# Side-chain replacements in a minibinder against a Bacillales DUF4111 protein

## Sequences and binding site

The target was a DUF4111 domain-containing protein from Bacillales, possibly represented here by a single domain, and the binder was a 67-residue minibinder.

Target sequence: MLFGKVIKEVFKPIKNEYYMDSIMADINGAFEEIAENPVYYVLNLSRVLWYVRESVISSKKEAGEWTLHHFPSDYHSLIAQCLAKYRNELEDLNLDETMLFSYTEYMLKEIQCSNSEAASGKDER

Starting binder sequence: PSEEARRIAREGLDAVIEEYGEPDQVVPLRALYHQLKAEYGDEVAEAAFELMRERYPEHVKNKKDLQ

Predicted starting complex, target first:
């Protein structure tokens, strides 16, 4: 008899569809609003992406940290500043609006791609 | 809302807190609100809103916070 780890998701008080709808609401309007509220949208985009890729329920802080370790390259400074500001460790943001819009476009595309693959259920072969 | 509606809302919120801890963001509250509304109807959802506003005023001040 093997009772490794029981998957806690079997007994969730919040069903996946309602959680997904809730986190998607937080990124609605991101293109229009991210320049005025970058910390909120940068970290919420990270949270949605982590959930759609790995089904991880996370805080904004945890999701930003996940993105920081899993995104190479060009967005590191953007994500790191937003995390530092979220933690009250940074007084002022120094962010390029072009980079914010680029990040938003990239993240929304990755989220859409991940959702399409999950919804279709098709094998890549 | 009726006492039964308040009990259902309270039990739902208590289960969320037990599983995920005290909410530090509106996300789990908003998700629970919509789940209760879909599964039990508007009276339970209203009871949940009143309870969330009472317990977590930093996250829920009015119904738009749950939209």
């Amino acid at each position: 008899m093997l009772f490794g780890k029981v998957i806690k998701e079997v007994f969730k008080p919040i069903k996946n569809e309602y959680y997904m709808d809730s986190i998607m609401a937080d990124i609605n309007g991101a293109f229009e609003e991210i320049a005025e509220n970058p910390v909120y949208y940068v970290l919420n985009l990270s949270r949605v992406l982590w959930y759609v890729r790995e089904s991880v329920i996370s805080s904004k802080k945890e999701a930003g940290e996940w993105t920081l370790h899993h995104f190479p390259s060009d967005y590191h400074s953007l994500i790191a500043q937003c995390l530092a500001k979220y933690r009250n460790e940074l007084e002022d943001l120094n962010l390029d609006e072009t980079m914010l819009f680029s990040y938003t476009e990239y993240m929304l595309k990755e989220i859409q791609c991940s959702n399409s693959e999950a919804a279709s259920g098709k094998d890549e072969r | 809302p009726s006492e039964e509606a308040r009990r259902i809302a309270r039990e739902g919120l208590d289960a969320v807190i037990e599983e995920y801890g005290e909410p530090d963001q509106v996300v789990p509250l908003r998700a629970l609100y919509h789940q209760l509304k879909a599964e039990y109807g508007d009276e339970v959802a209203e009871a949940a809103f009143e309870l969330m506003r009472e317990r977590y005023p930093e996250h829920v001040k009015n119904k738009k916070d749950l939209q």

The target site combined a loop bearing Pro13, Ile14 and Lys15, a helical surface including Tyr18, Tyr19, Ser22 and Asp26, and a neighbouring patch around Arg47, Ile57 and Lys60. The binder's first helix lay against target Pro13, Ile14 and Ile57, its connecting loop reached Arg47 and Lys60, and its second helix ran from Asp26 to Lys15.

All structures and binding effects were computed rather than measured, and they may be mistaken. Each mutant was built on, and compared with, the best design so far, called the current lead.

## V27A

Binder Val27, in the second helix, rested against target Tyr19 and Arg47, while its backbone hydrogen-bonded to Ser22. Replacement with alanine was predicted to be helpful, and this mutant became the current lead. Ala27 kept only the backbone bond. Since a gain accompanied the loss of packing, the branched valine may have been slightly too large for the space.

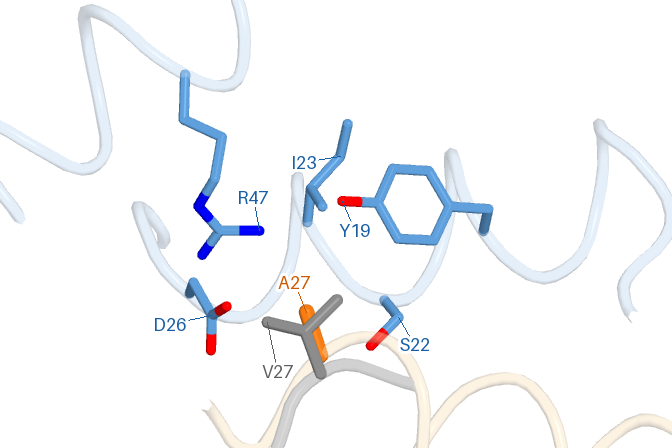
V27A beside target Tyr19, Ser22 and Arg47, with the old side chain in gray, the new one in orange and target residues in blue. In every panel, a dashed line is a polar contact in that particular model; the text follows the consensus of the predictions, so the two can differ.

## A27N/H34L

Both replacements lay in the binder's second helix, where Ala27 made its backbone bond to target Ser22 and His34 leaned on Tyr18. The modelled interface deteriorated, and the lead was retained. Asn27 added hydrogen bonds to target Ser22, Asp26 and Arg47, but Leu34 only grazed Tyr18, and binder Arg30 lost its bond to the Ser22 side chain. Asparagine may have competed with that arginine, although either replacement could have been responsible.

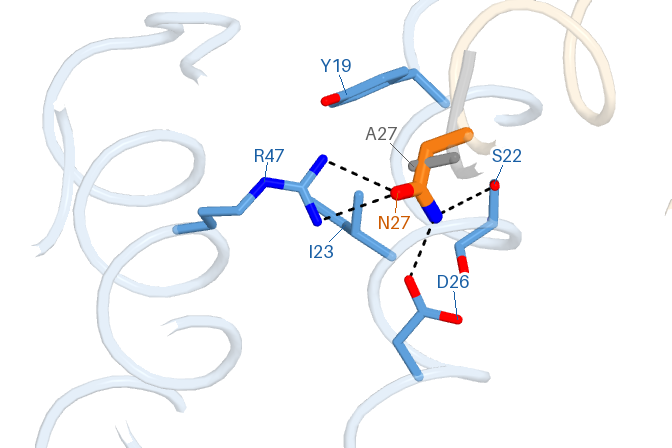
A27N with target Tyr19, Ser22, Ile23, Asp26 and Arg47.

## Q25F/A27L

Binder Gln25, in the loop, hydrogen-bonded to target Arg47, and Ala27 was linked through its backbone to Ser22. Introducing larger hydrophobic residues at both positions was predicted to be harmful, so neither was kept. Phe25 lay against target Ile57, Ser58 and Ser59, while Leu27 met Tyr19, Ser22, Ile23 and Arg47. Both original hydrogen bonds disappeared, and the added packing probably failed to compensate.

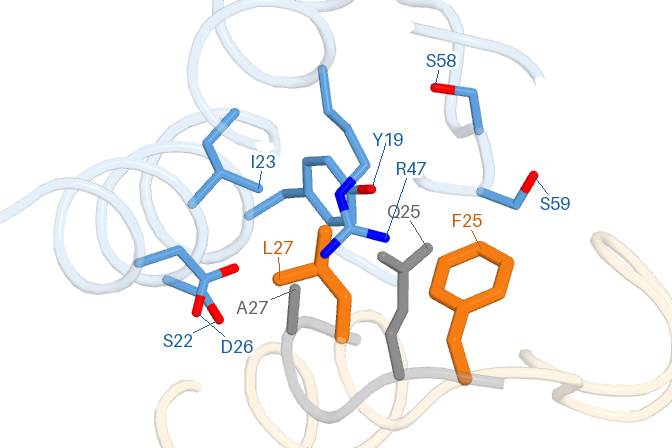
Q25F/A27L with target Tyr19, Ser22, Arg47, Ser58 and Ser59.

## E19R/P28E

In the binder's first helix, Glu19 touched target Pro13; in the second, Pro28 brushed Ile14 and Tyr19. The paired replacement was predicted to be very harmful and was discarded. The mutant could not be placed reliably on the target, leaving no contacts to explain the result. One possibility was that a carboxylate at position 28 suited its largely hydrophobic surroundings poorly.

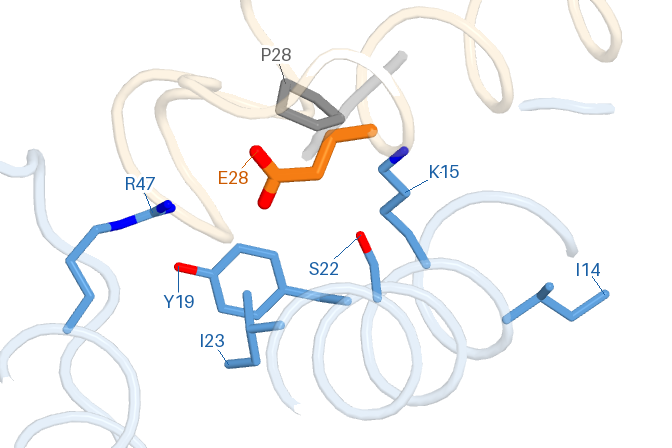
P28E near target Ile14 and Tyr19.

## R30I/A31M

Binder Arg30, in the second helix, formed a salt bridge with target Asp26 and hydrogen-bonded to the backbone and side chain of Ser22. Its neighbour Ala31 nestled against target Ile14, Tyr18 and Tyr19. With both replaced, the modelled interface deteriorated severely, and the lead stood. No dependable binding arrangement emerged. Isoleucine could not supply arginine's polar bonds, and methionine may have crowded the alanine's space, but this mutant did not separate the effects.

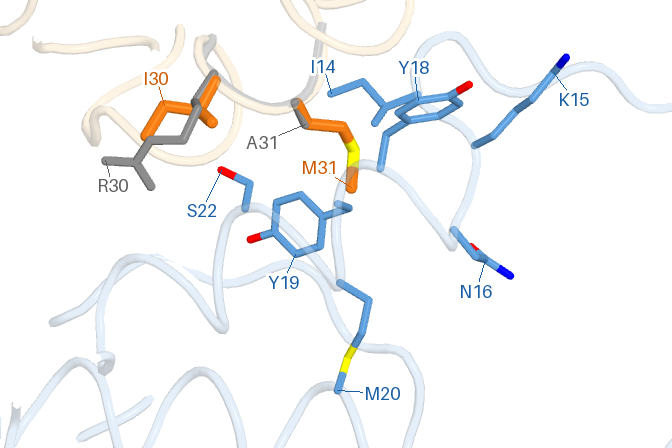
R30I/A31M, laid onto the earlier design's pose, with target Ile14, Tyr18, Tyr19 and Ser22.

## Y20V

Tyr20, on the binder's first helix, covered target Pro13, Ile14 and Ile57. Substituting valine was predicted to be harmless but brought no clear gain, so tyrosine stayed. Val20 retained only the Ile57 contact, and binder Ala15 lost touch with target Pro13. A smaller hydrophobic side chain apparently sufficed here.

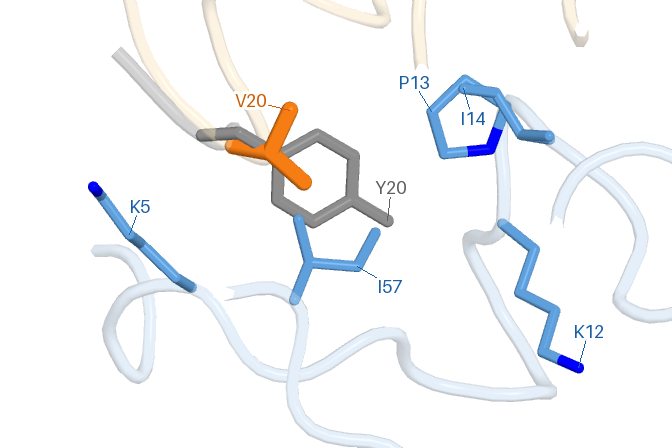
Y20V with target Pro13, Ile14 and Ile57.

## R30Y

Binder Arg30, the partner of target Ser22 and Asp26, was next replaced on its own. Tyrosine was predicted to be strongly harmful and was not adopted. The mutant's position on the target became uncertain. Although tyrosine can donate a hydrogen bond, its rigid, uncharged side chain probably could not reproduce arginine's combined hold on the serine and aspartate.

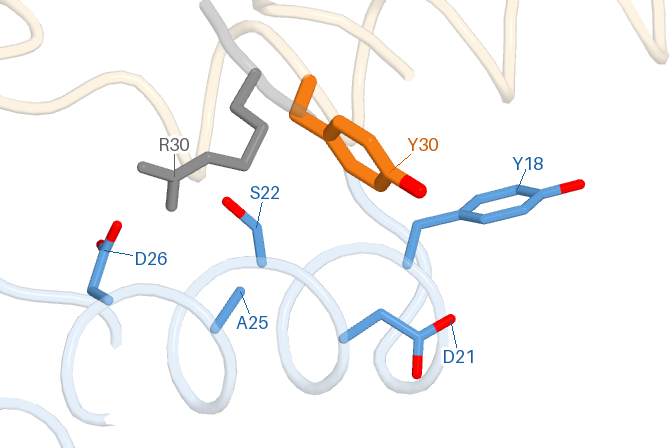
R30Y with target Tyr18, Ser22 and Asp26.

## A31I

This replacement enlarged binder Ala31, whose methyl group sat among target Ile14, Tyr18 and Tyr19. The modelled interface deteriorated sharply, and alanine was retained. No trustworthy complex was obtained. The likely cause was crowding where the binder's helix approached the target closely, which would also fit the earlier mutant containing Met31.

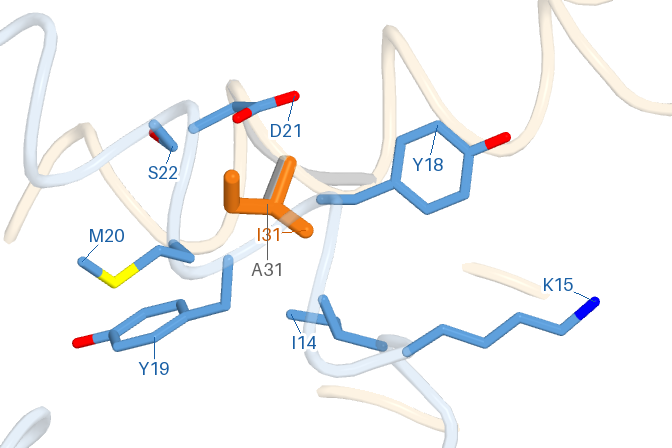
A31I, laid onto the earlier design's pose, with target Ile14, Tyr18 and Tyr19.

## E22N/P28L

Binder Glu22, in the loop, had no persistent target contact, and Pro28 only skimmed target Ile14 and Tyr19. The modelled interface improved greatly, making this mutant the current lead. Leu28 settled against target Tyr19, whereas Asn22 remained without a steady partner. In the binder's loop, Asp24 gained contact with target Ser59 and a hydrogen bond to the Lys60 backbone, and Gln25 also bonded to Lys60. Better hydrophobic packing and a repositioned loop were plausible causes, though neither replacement was tested alone.

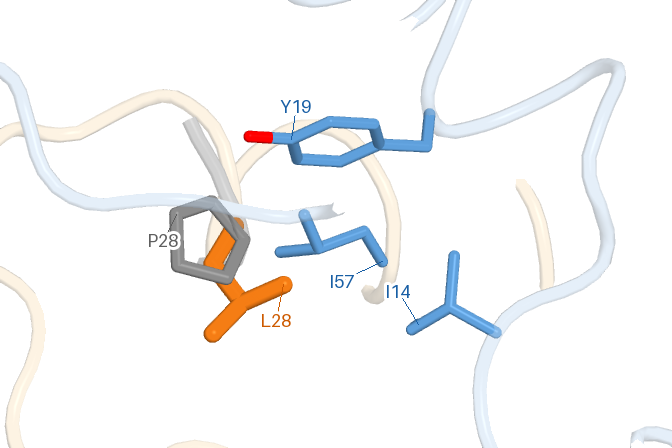
P28L with target Ile14, Tyr19 and Ile57.

## R30Q

Glutamine was substituted for binder Arg30, which still joined target Ser22 and Asp26. The replacement was predicted to be very harmful, and the lead was unchanged. Gln30 hydrogen-bonded to the Ser22 side chain but lost both the bond to its backbone and the Asp26 salt bridge. Together with the earlier replacements, this suggested that the position needed arginine's reach and positive charge, beyond polarity alone.

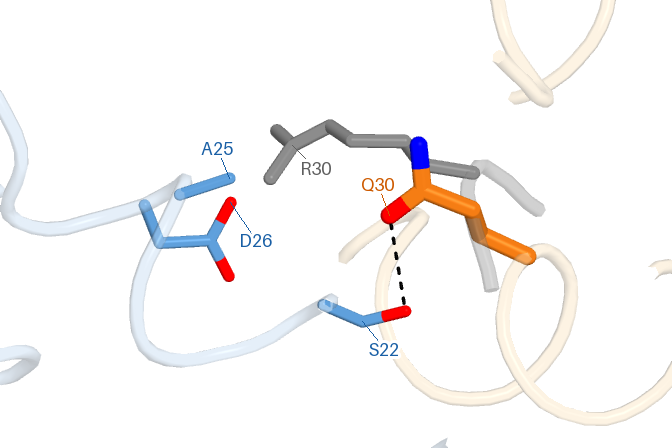
R30Q with target Ser22, Ala25 and Asp26.

## E19L/Y20D

On the binder's first helix, Glu19 and Tyr20 both touched target Pro13, and Tyr20 also reached Ile57. This combination was predicted to be harmful and was set aside. Neither new residue held a steady target contact, and binder Gln25 lost its hold on target Lys60. Given that valine had been tolerated at position 20, aspartate may have removed a useful hydrophobic contact, although Leu19 could also have contributed.

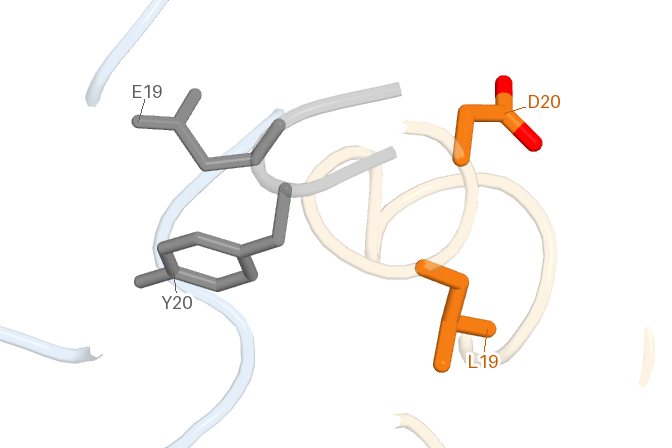
E19L/Y20D, with the old binder laid onto the new pose and no target residue close enough to be drawn.

## Q35A

Gln35, in the binder's second helix, hydrogen-bonded to the backbone of target Pro13 and Lys15 and lay against Lys15 and Tyr18. Truncation to alanine made the modelled interface deteriorate drastically, so glutamine remained. The binder no longer had a well-defined placement. A methyl group cannot form those hydrogen bonds, which had probably anchored the helix to the target's loop.

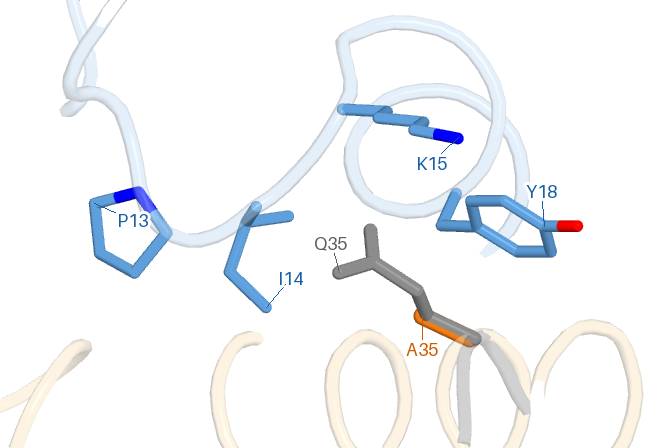
Q35A, laid onto the earlier design's pose, with target Pro13, Ile14, Lys15 and Tyr18.

## V26H/Q35K

Binder Val26, early in the second helix, had no lasting target contact, while Gln35 bonded to the backbone of target Pro13 and Lys15. The pair of replacements was predicted to be highly harmful and was rejected. No reliable docking geometry was found. Lysine can donate hydrogen bonds but cannot accept them as an amide does, and its charge may have been unwelcome beside target Lys15. The contribution of His26 was unresolved.

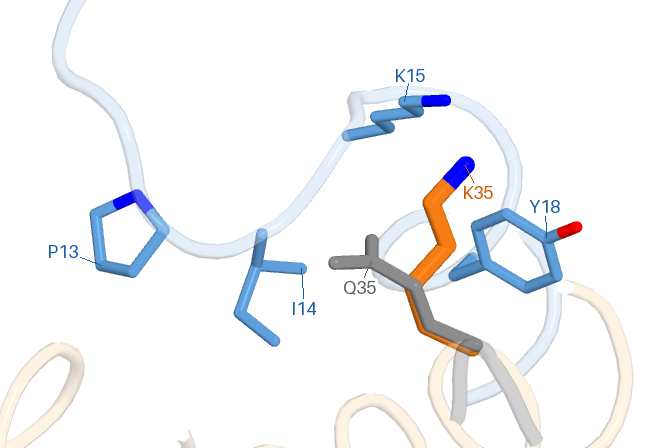
Q35K, laid onto the earlier design's pose, with target Pro13, Ile14, Lys15 and Tyr18.

## Q25D

In the current lead, the binder's loop residue Gln25 hydrogen-bonded to target Asp26, Asn44 and Lys60. With aspartate, the modelled interface improved, and the mutant took over as lead. Asp25 formed salt bridges with target Arg47 and Lys60, which apparently outweighed its proximity to the similarly charged Asp26. Binder Asp24 also gained hydrogen bonds to target Tyr86 and the Lys61 backbone.

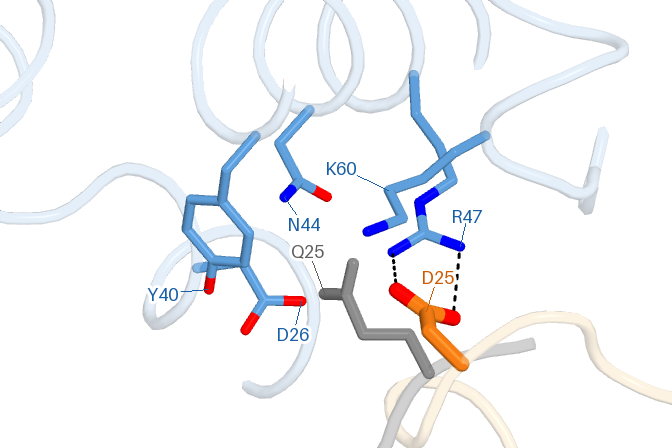
Q25D with target Asp26, Asn44, Arg47 and Lys60.

## D25N/A27G

Binder Asp25 bridged target Arg47 and Lys60, and Ala27 made its backbone bond to Ser22. Changing both was predicted to be very harmful, and the lead was kept. Asn25 hydrogen-bonded to target Asp26 but formed no salt bridge, while Gly27 preserved the backbone bond. Binder Asp24 paired with target Arg47 and lost Lys61 and Tyr86. Removing the charge probably unsettled the loop, though glycine may also have loosened the helix.

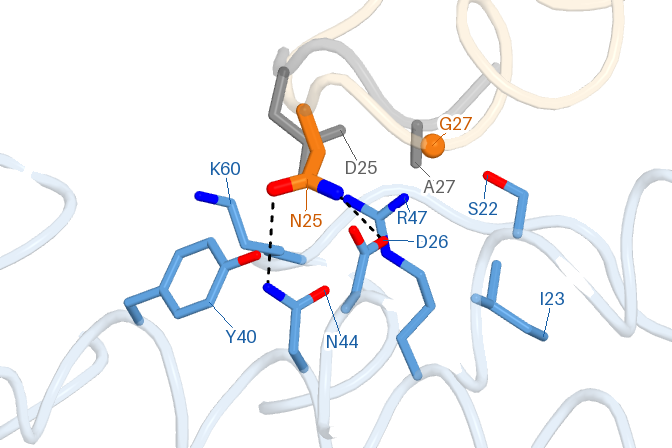
D25N/A27G with target Ser22, Asp26, Arg47 and Lys60.

## E19Y/Q35E

Binder Glu19 touched target Pro13, and Gln35 bonded to the backbone of Pro13 and Lys15 while contacting Ile14 and Tyr18. The modelled interface deteriorated, so these replacements were not carried forward. Tyr19 of the binder extended its packing to target Lys12. Glu35 kept the bond to the Lys15 backbone but lost that to Pro13, presumably because a carboxylate cannot donate to a backbone carbonyl. This offered a likely explanation without excluding an effect of the tyrosine.

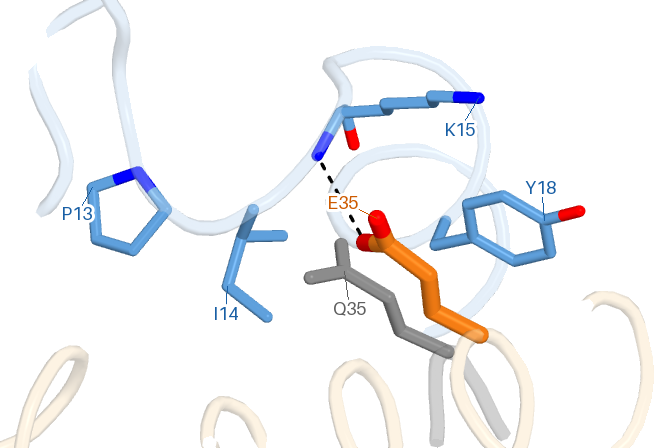
Q35E with target Pro13, Ile14, Lys15 and Tyr18.

## The resulting design

The best design overall carried E22N/Q25D/V27A/P28L. Its interface was modelled with confidence and was predicted to be far better than that of the starting binder.

Final binder sequence: PSEEARRIAREGLDAVIEEYGNPDDVALLRALYHQLKAEYGDEVAEAAFELMRERYPEHVKNKKDLQ

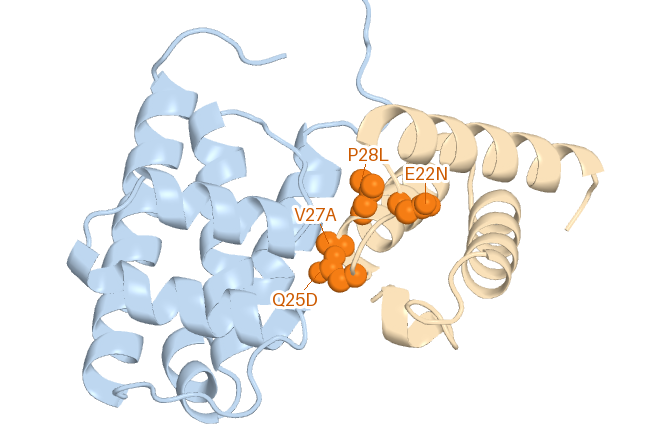
The final complex, with the target in pale blue, the binder in pale orange and side chains that differ from the start as orange spheres.

## What the predictions favor at this site

The predictions favored a binder with polar anchors along its second helix. Arginine at position 30 engaged target Ser22 and Asp26, and glutamine at position 35 bonded to the backbone of target Pro13 and Lys15. Every mutant that altered either anchor fared worse. In the binder's loop, aspartate at position 25 suited target Arg47 and Lys60, with Asp24 supporting it through target Lys60, Lys61 and Tyr86.

Side-chain size appeared to matter elsewhere. Alanine was preferred at binder positions 27 and 31, where the helix approached the target closely. Leucine at position 28, introduced together with Asn22, fitted against target Tyr19, and either tyrosine or valine at position 20 served to meet target Ile57.

The models argued against bulk at binder positions 27 and 31 and against removing the charge of Arg30 or the amide of Gln35. More tentatively, because the evidence came from paired replacements, they disfavored acidic residues at positions 20 and 28, glycine at 27 and neutralizing Asp25.